Student: The target is a beta-xylanase from Dikarya: MRQSVFYQILGEDFVRIAFQAAKKADPTAKLYINDYNLDDPNGAKTKSMIEHVQKWRSQGIPIDGIGSQSHIGPGGGPNNAAALKALSTAAPEVAITELDIVNAPSSDYVAVAKGCFALKNCVGITSWGVRDVDSWKSTANPLLFNANYQPKPAYNAVIFAL

The starting design is a 78-residue minibinder: VDDPVRFSRGLWRLALAVVADILRFPKDPRVEPESLTLRRDADGDIRLVLYVREDGRLRAVPDEPGADAVLQLRRRRR

Computed backbone of the complex, before any changes:
């Protein structure tokens, strides 16, 4: 869950209020809780997300999915994949919603992609931009295309692996 | 190795189309690449979709049913 002023003031009531309002506004939408630092299967935030989503769903809160933002450091792909598998047990769907990986190592991108598509309920992976220069972490070169509009090695590696 | 590595023809063709589309963008500054999405279609095949912003509007390349659901993940403020 994203840490905002509203969550800090309302706590768990903020989640219930927000999801019930969103469901009322559009009953056909799939409603996600999206957050960062869900990239370690043994991490406290990952375990807390699983526990809270299970609890909130048992209380009738209309949470359809968990989005893992997946802002990852180098070497973090395998842990992200294992964490996503754990998250996938807590909700009907999971998705990787804001993927970027510092230095864009091919092995990490491949691990993330394979991790999602090994799960029946991972609906997809969305990158947080296309070109490195346009990234919110542009100096980390974390995306699949470089400043000159050329695909980086990780782009080809993901396509090859799938 | 008995067989060469097999690429998915559909995914391979989409990957090449995305590169070709992105290489056009220096020539048309009104079109900006926004995100790439990998997703499983109804037949179980993995698809690659490029989302671009043109005149303030997002559109998928290629056009696909269900693209709006992916776009809603992009509306969240950071």
């Amino acid at each position: 869950m994203r840490q905002s002023v509203f969550y800090q003031i309302l706590g768990e009531d903020f989640v219930r209020i927000a999801f019930q309002a969103a469901k009322k506004a559009d009953p056909t939408a799939k409603l996600y809780i999206n957050d960062y630092n869900l990239d370690d299967p043994n991490g406290a935030k990952t375990k807390s997300m699983i526990e809270h989503v299970q609890k909130w769903r048992s209380q009738g809160i209309p949470i359809d999915g968990i989005g893992s933002q997946s802002h990852i450091g180098p070497g973090g792909g395998p842990n992200n994949a294992a964490a996503l598998k754990a998250l996938s047990t807590a909700a009907p769907e999971v998705a990787i919603t804001e993927l970027d990986i510092v230095n864009a190592p091919s092995s990490d991108y491949v691990a993330v992609a394979k991790g999602c598509f090994a799960l029946k309920n991972c609906v997809g992976i969305t990158s947080w931009g296309v070109r490195d220069v346009d990234s919110w972490k542009s100096t980390a070169n974390p995306l699949l295309f470089n400043a000159n509009y050329q695909p980086k090695p990780a782009y080809n590696a993901v396509i090859f692996a799938l | 190795v008995d067989d060469p590595v097999r690429f998915s023809r559909g995914l391979w063709r989409l990957a090449l189309a995305v590169v070709a589309d992105i290489l056009r963008f220096p020539k048309d500054p009104r079109v900006e690449p926004e995100s790439l999405t990998l997703r499983r279609d109804a037949d179980g095949d993995i698809r690659l979709v490029l989302y671009v912003r043109e005149d303030g509007r997002l559109r998928a390349v290629p056009d696909e049913p269900g693209a709006d659901a992916v776009l809603q993940l992009r509306r969240r403020r950071r």

Where do they meet?

Tutor: All structures and binding effects here are computed, not measured. The binder's helix lies against target Phe145, Tyr149, Tyr155, Ile159 and Leu162, while its first strand pairs with target Ile125 and Ser127. Each variant is built on the best design so far, the template, and compared with it.

Student: Binder Leu23 touches target Tyr149, Leu36 meets target Ser127, Val130 and Phe145, and Arg78 rests on target Trp128. Does L23M+L36F+R78F improve or worsen binding?

Tutor: It greatly worsens predicted binding. No reliable pose emerges, so contacts cannot explain why.

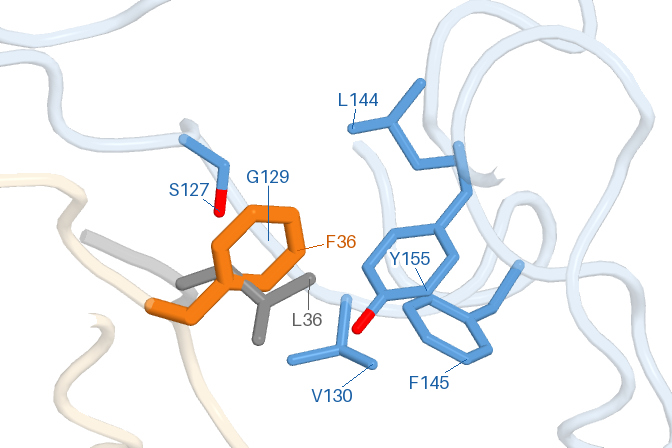
L36F is shown near target Ser127, Val130 and Phe145, with the old side chain gray, the new orange and target residues blue. Dashes in these pictures mark polar contacts in a single prediction; the text follows the consensus of the predictions, so the two can differ.

Student: Does L16A+E34L+T37E hurt or help? Binder Leu16 has no steady contact, Glu34 grazes target Gly129 and Val130, and Thr37 hydrogen-bonds to target Thr126.

Tutor: It is predicted to help, and becomes the template. Binder Glu37 loses that hydrogen bond, Leu34 still only grazes, and the pose shifts. The contacts offer no clear reason for the gain.

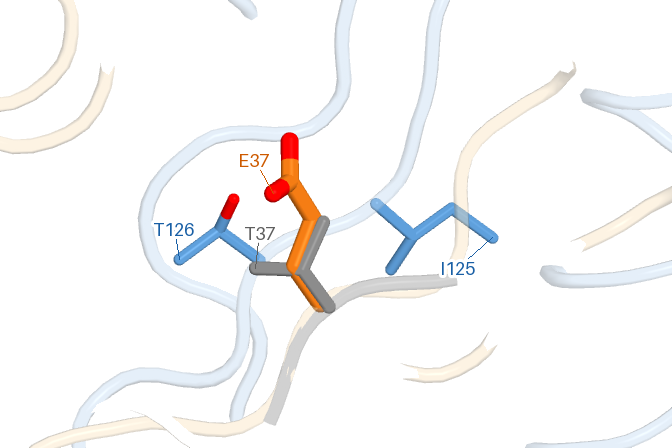
T37E is shown beside target Ile125 and Thr126.

Student: What's the likely effect of E37D+L48F+R77K? Binder Glu37 brushes target Ile125 and Thr126, Leu48 contacts target Tyr155, and Arg77 skims target Asn34 and Glu98.

Tutor: Likely a large loss in binding. Yet binder Asp37 hydrogen-bonds to target Thr126, and Phe48 adds target Ile159, while Lys77 loses touch. Added contacts need not mean a better fit.

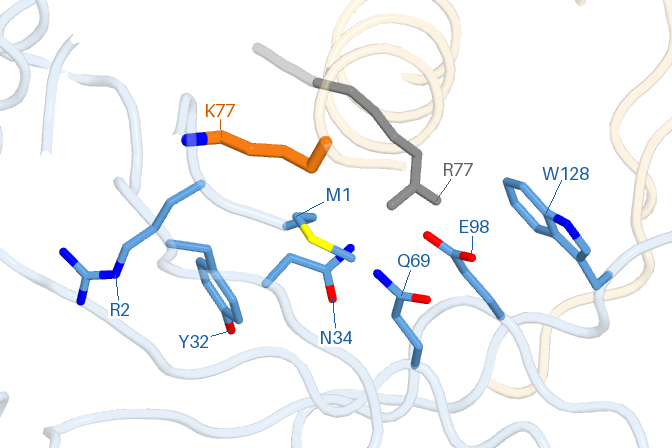
R77K is shown near target Asn34 and Glu98.

Student: Does L34M+L48Y+R78K hurt binding? Binder Leu48 sits against target Tyr155; Leu34 grazes target Gly129 and Val130, and Arg78 grazes target Arg2.

Tutor: Yes, predicted binding suffers badly, with no dependable pose. Both variants with an aromatic at binder position 48 fare poorly, so a ring may crowd that spot.

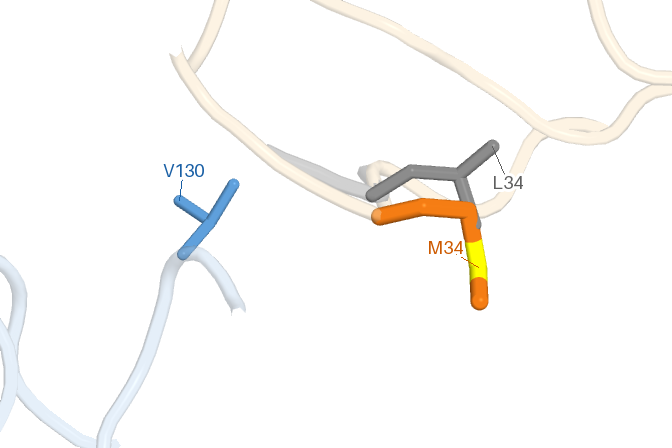
L34M is shown beside target Val130.

Student: What affinity change is expected for S8R+W12R+E32R? Binder Trp12 covers target Ile159 and Phe160; Ser8 and Glu32 have no lasting contacts.

Tutor: An increase is expected, making this the template. The pose shifts and binder Arg12 keeps only target Phe160. The other new arginines find no steady partner, so contacts leave the gain unexplained.

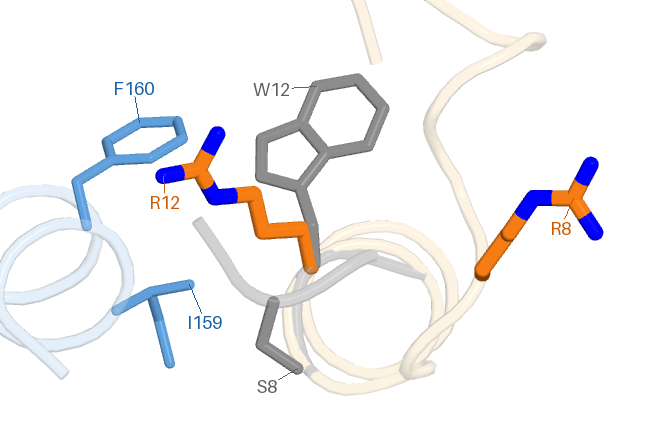
W12R and S8R are shown with target Ile159 and Phe160.

Student: Is V18M+F25I+P26S+G66Q predicted to bind more tightly than the template? Binder Phe25 and Pro26 touch target Tyr149, Val18 brushes target Phe145 and Tyr155, and Gly66 has no partner.

Tutor: Yes, it is modelled as tighter and is carried forward. Binder Ser26 keeps target Tyr149, while Ile25 lets go. In the shifted pose, binder Pro33 reaches that tyrosine and Arg74 forms a salt bridge with target Glu98, though some leucine packing disappears. The repositioning may matter more than any single substitution.

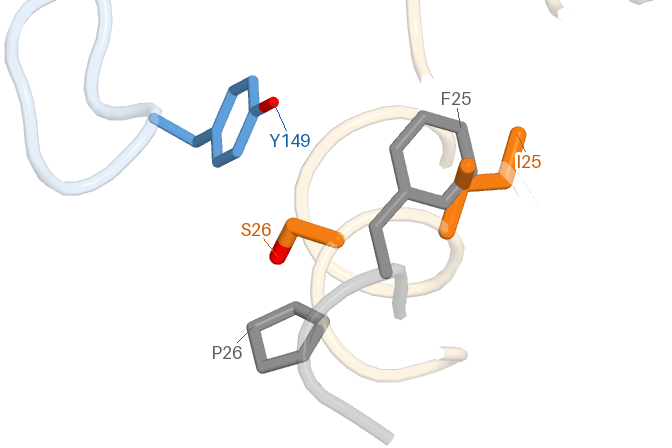
P26S and F25I are shown by target Tyr149, with the old binder laid onto the new pose.

Student: Does A15S+L58F+Q66K improve or worsen binding? Binder Ala15 nestles against target Tyr155 and Ile159, its backbone hydrogen-bonding to the tyrosine. Binder Leu58 and Gln66 lack steady contacts.

Tutor: Neither; the prediction looks neutral, so the template stays. Binder Ser15 keeps both target partners, suggesting that another small side chain fits.

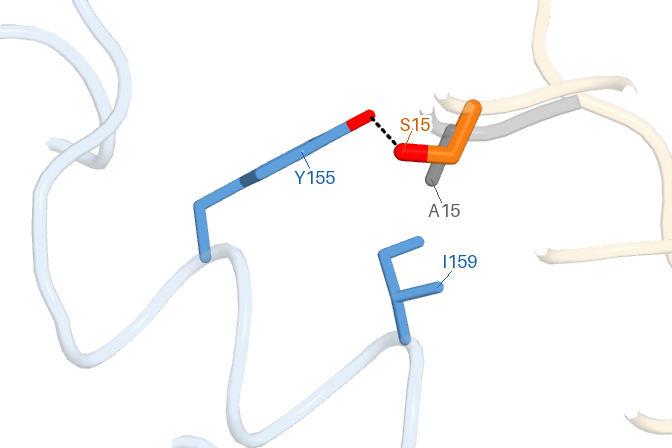
A15S is shown with target Tyr155 and Ile159.

Student: Does R12L+L23P+R78V hurt or help? Binder Arg12 meets target Phe160, Leu23 meets target Tyr149, and Arg78 skims target Tyr36.

Tutor: It hurts predicted binding. Binder Leu12 and Pro23 keep those partners, but Val19 loses target Phe145. Proline lacks a backbone amide hydrogen and may distort the helix.

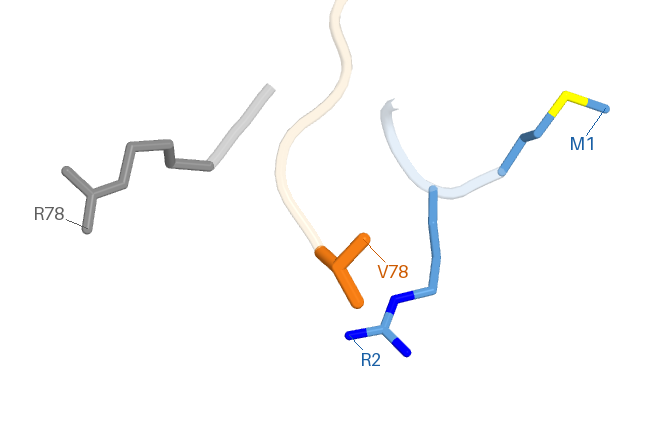
R78V is shown near target Met1 and Arg2, with the old binder laid onto the new pose.

Student: What's the likely effect of L38M+V70I+R75G? Binder Leu38 touches target Phe117 and pairs with target Ile125, Val70 contacts target Tyr32, and Arg75 pairs with target Asn34.

Tutor: Likely no real change, so the template stands. Binder Met38 keeps its backbone pairing and adds packing against target Ile125 and Val158. That may offset losing binder position 75's pairing and the Arg74 salt bridge.

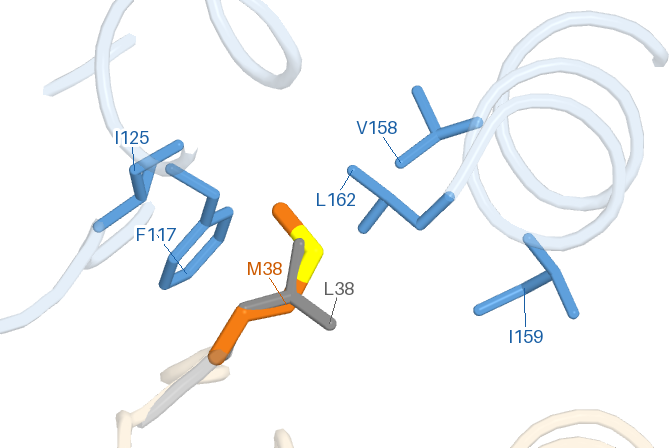
L38M is shown among target Phe117, Ile125 and Val158.

Student: Does A15D+L23V+A69Y+R76V hurt binding? Binder Ala15 contacts target Tyr155 and Ile159, Leu23 touches target Tyr149, Ala69 pairs with target Lys30, and Arg76 brushes target Tyr36.

Tutor: Yes, severely, by prediction. Binder Tyr69 loses the backbone pairing and Val23 scarcely reaches the target. Binder Asp15 keeps its contacts, but a charge against those hydrophobic side chains is probably costly.

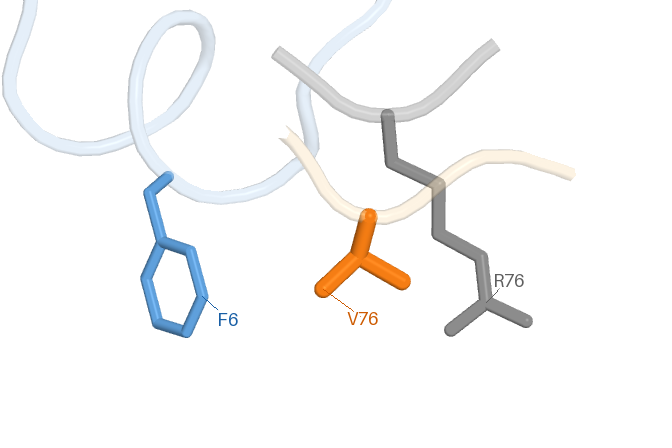
R76V is shown near target Phe6, with the old binder laid onto the new pose.

Student: What affinity change is expected for P33Y+R40W+L48W? Binder Pro33 touches target Val130 and Tyr149, Arg40 hydrogen-bonds to the backbone of target Phe117, Leu119, Cys122 and Val123, and Leu48 grazes target Tyr155 and Ile159.

Tutor: A large predicted decrease, with no trustworthy pose. Tryptophan cannot reproduce arginine's fan of hydrogen bonds, and binder position 48 again carries a ring; either could contribute.

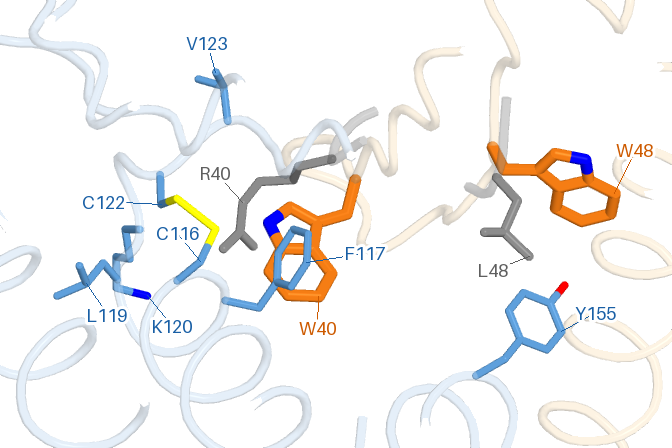
R40W and L48W are shown with target Phe117, Leu119, Cys122 and Tyr155, the variant laid onto the template's pose.

Student: Is L38T+L50Y+V70W+R77H expected to bind more tightly? Binder Leu38 contacts target Phe117 and Ile125, Leu50 skims target Val130, Val70 meets target Tyr32, and Arg77 lies against target Tyr36, His71 and Trp136.

Tutor: No; computed binding is far weaker, and the pose is uncertain. Bulky rings or the loss of binder Arg77's reach might be responsible, but nothing separates the causes.

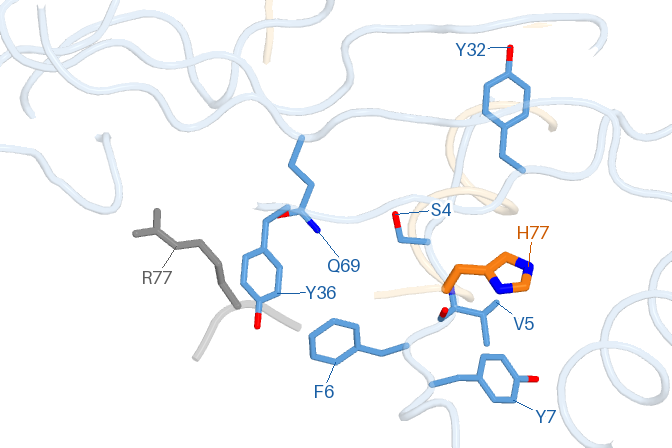
R77H is shown near target Tyr32, Tyr36 and Gln69, the variant laid onto the template's pose.

Student: Does S26L+R74F+R75S+R78I improve or worsen binding? Binder Ser26 touches target Tyr149, Arg74 bridges to target Glu98, Arg75 pairs with target Asn34, and Arg78 grazes target Tyr36.

Tutor: It sharply worsens predicted binding. Binder Phe74 finds target Phe14, Val15 and Ile33, but the salt bridge, that pairing and some helix contacts vanish. The bridge and pairing also vanish in the neutral L38M+V70I+R75G, so they probably aren't the whole explanation.

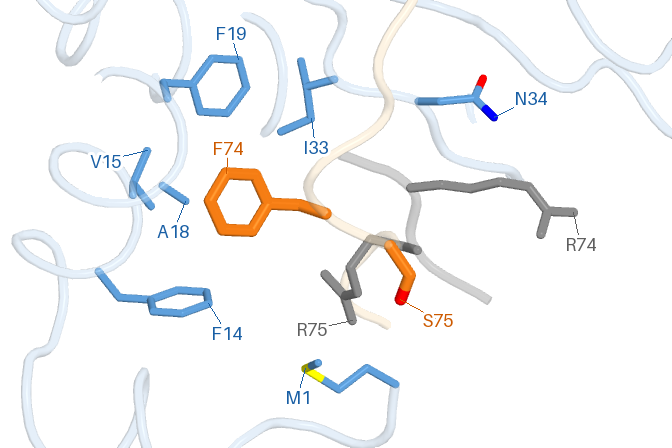
R74F and R75S are shown with target Phe14, Val15, Ile33 and Asn34.

Student: Does R8H+I46L+R75D hurt or help? Binder Arg8 brushes target Leu162, Ile46 contacts target Phe117 and Leu162, and Arg75 pairs with target Asn34.

Tutor: Neither, in the prediction, and the template stays. Binder Leu46 keeps both partners, and His8 hydrogen-bonds to target Leu162's backbone. This may balance the lost pairing and salt bridge, and binder Asp75's approach to the like-charged target Asp35.

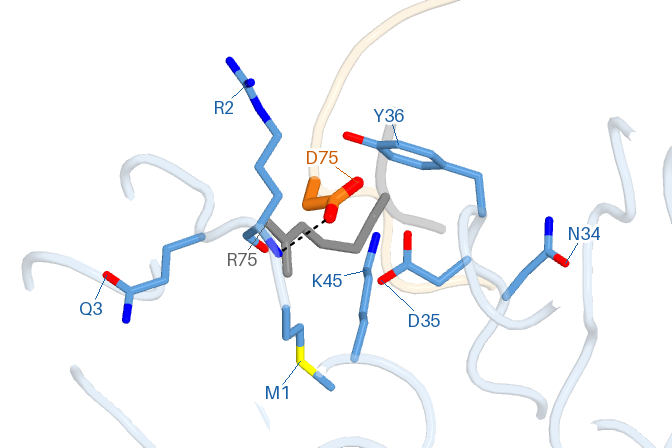
R75D is shown near target Asn34, Asp35 and Tyr36.

Student: What's the likely effect of R8K+L38V+R77N? Binder Arg8 skims target Leu162, Leu38 meets target Phe117 and Ile125, and Arg77 spans target Tyr36, His71 and Trp136.

Tutor: Likely a loss in binding. Binder Val38 keeps its contacts and Lys8 bonds to target Phe160's backbone, but Asn77 disengages and the pose shifts. Asparagine is probably too short to lie along those rings.

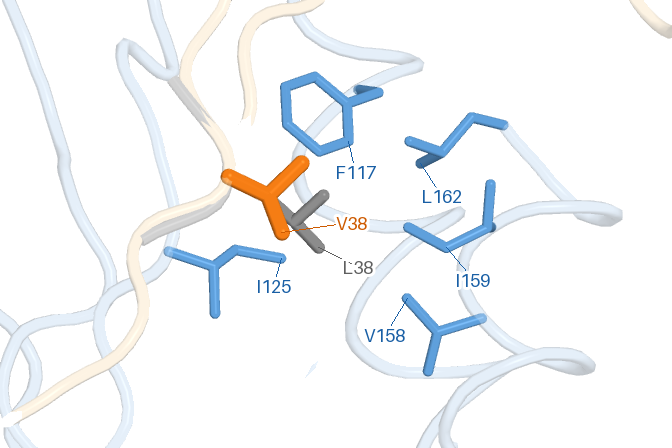
L38V is shown among target Phe117, Ile125 and Val158.

Student: Does L11M+V19K+D68N+R78A hurt binding? Binder Leu11 touches target Ile159 and Leu162, and Val19 sits among target Phe145, Pro151 and Tyr155. Binder Asp68 and Arg78 graze target Lys30 and Tyr36, respectively.

Tutor: Yes, it is predicted to hurt. Binder Lys19 retains only target Pro151, and Met11 loses target Leu162. A charged side chain probably suits that aromatic patch poorly.

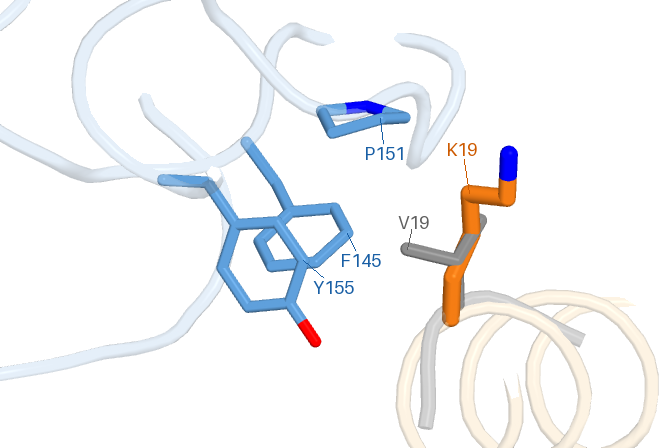
V19K is shown with target Phe145, Pro151 and Tyr155.

Student: Which design comes out best?

Tutor: The one combining L16A+E34L+T37E, S8R+W12R+E32R and V18M+F25I+P26S+G66Q, which has a confidently modelled interface and is predicted to bind far better than the start: VDDPVRFRRGLRRLAAAMVADILRISKDPRVRPLSLELRRDADGDIRLVLYVREDGRLRAVPDEPQADAVLQLRRRRR

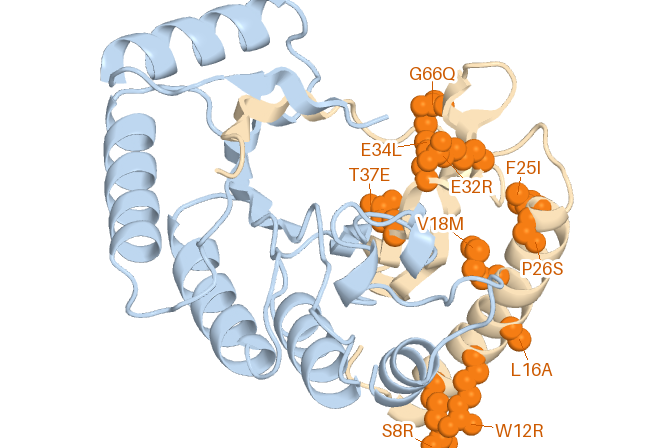
The final complex shows the target pale blue, the binder pale orange and side chains differing from the start as orange spheres.

Student: What does this target want from a binder?

Tutor: The predictions favor a hydrophobic helix face, with binder Leu11, Val19, Ile22, Leu23 and a small residue at 15 covering the target surface around Phe145, Tyr149, Tyr155 and Ile159. They favor backbone pairing from the first strand to target Val123 through Gly129, and from binder positions 69 to 75 to target Lys30 through Asn34. Binder Leu71 and Leu73 add hydrophobic packing there, while aliphatic side chains at 38 and 46 suit target Phe117. Arginine suits binder position 40, facing target backbone, and 77, facing target rings.

They disfavor variants with rings at binder position 48, charges at 15 or 19, or replacements for Leu23 or Arg78, although the latter's faint contacts explain little. Because substitutions always come in groups, each preference remains an inference.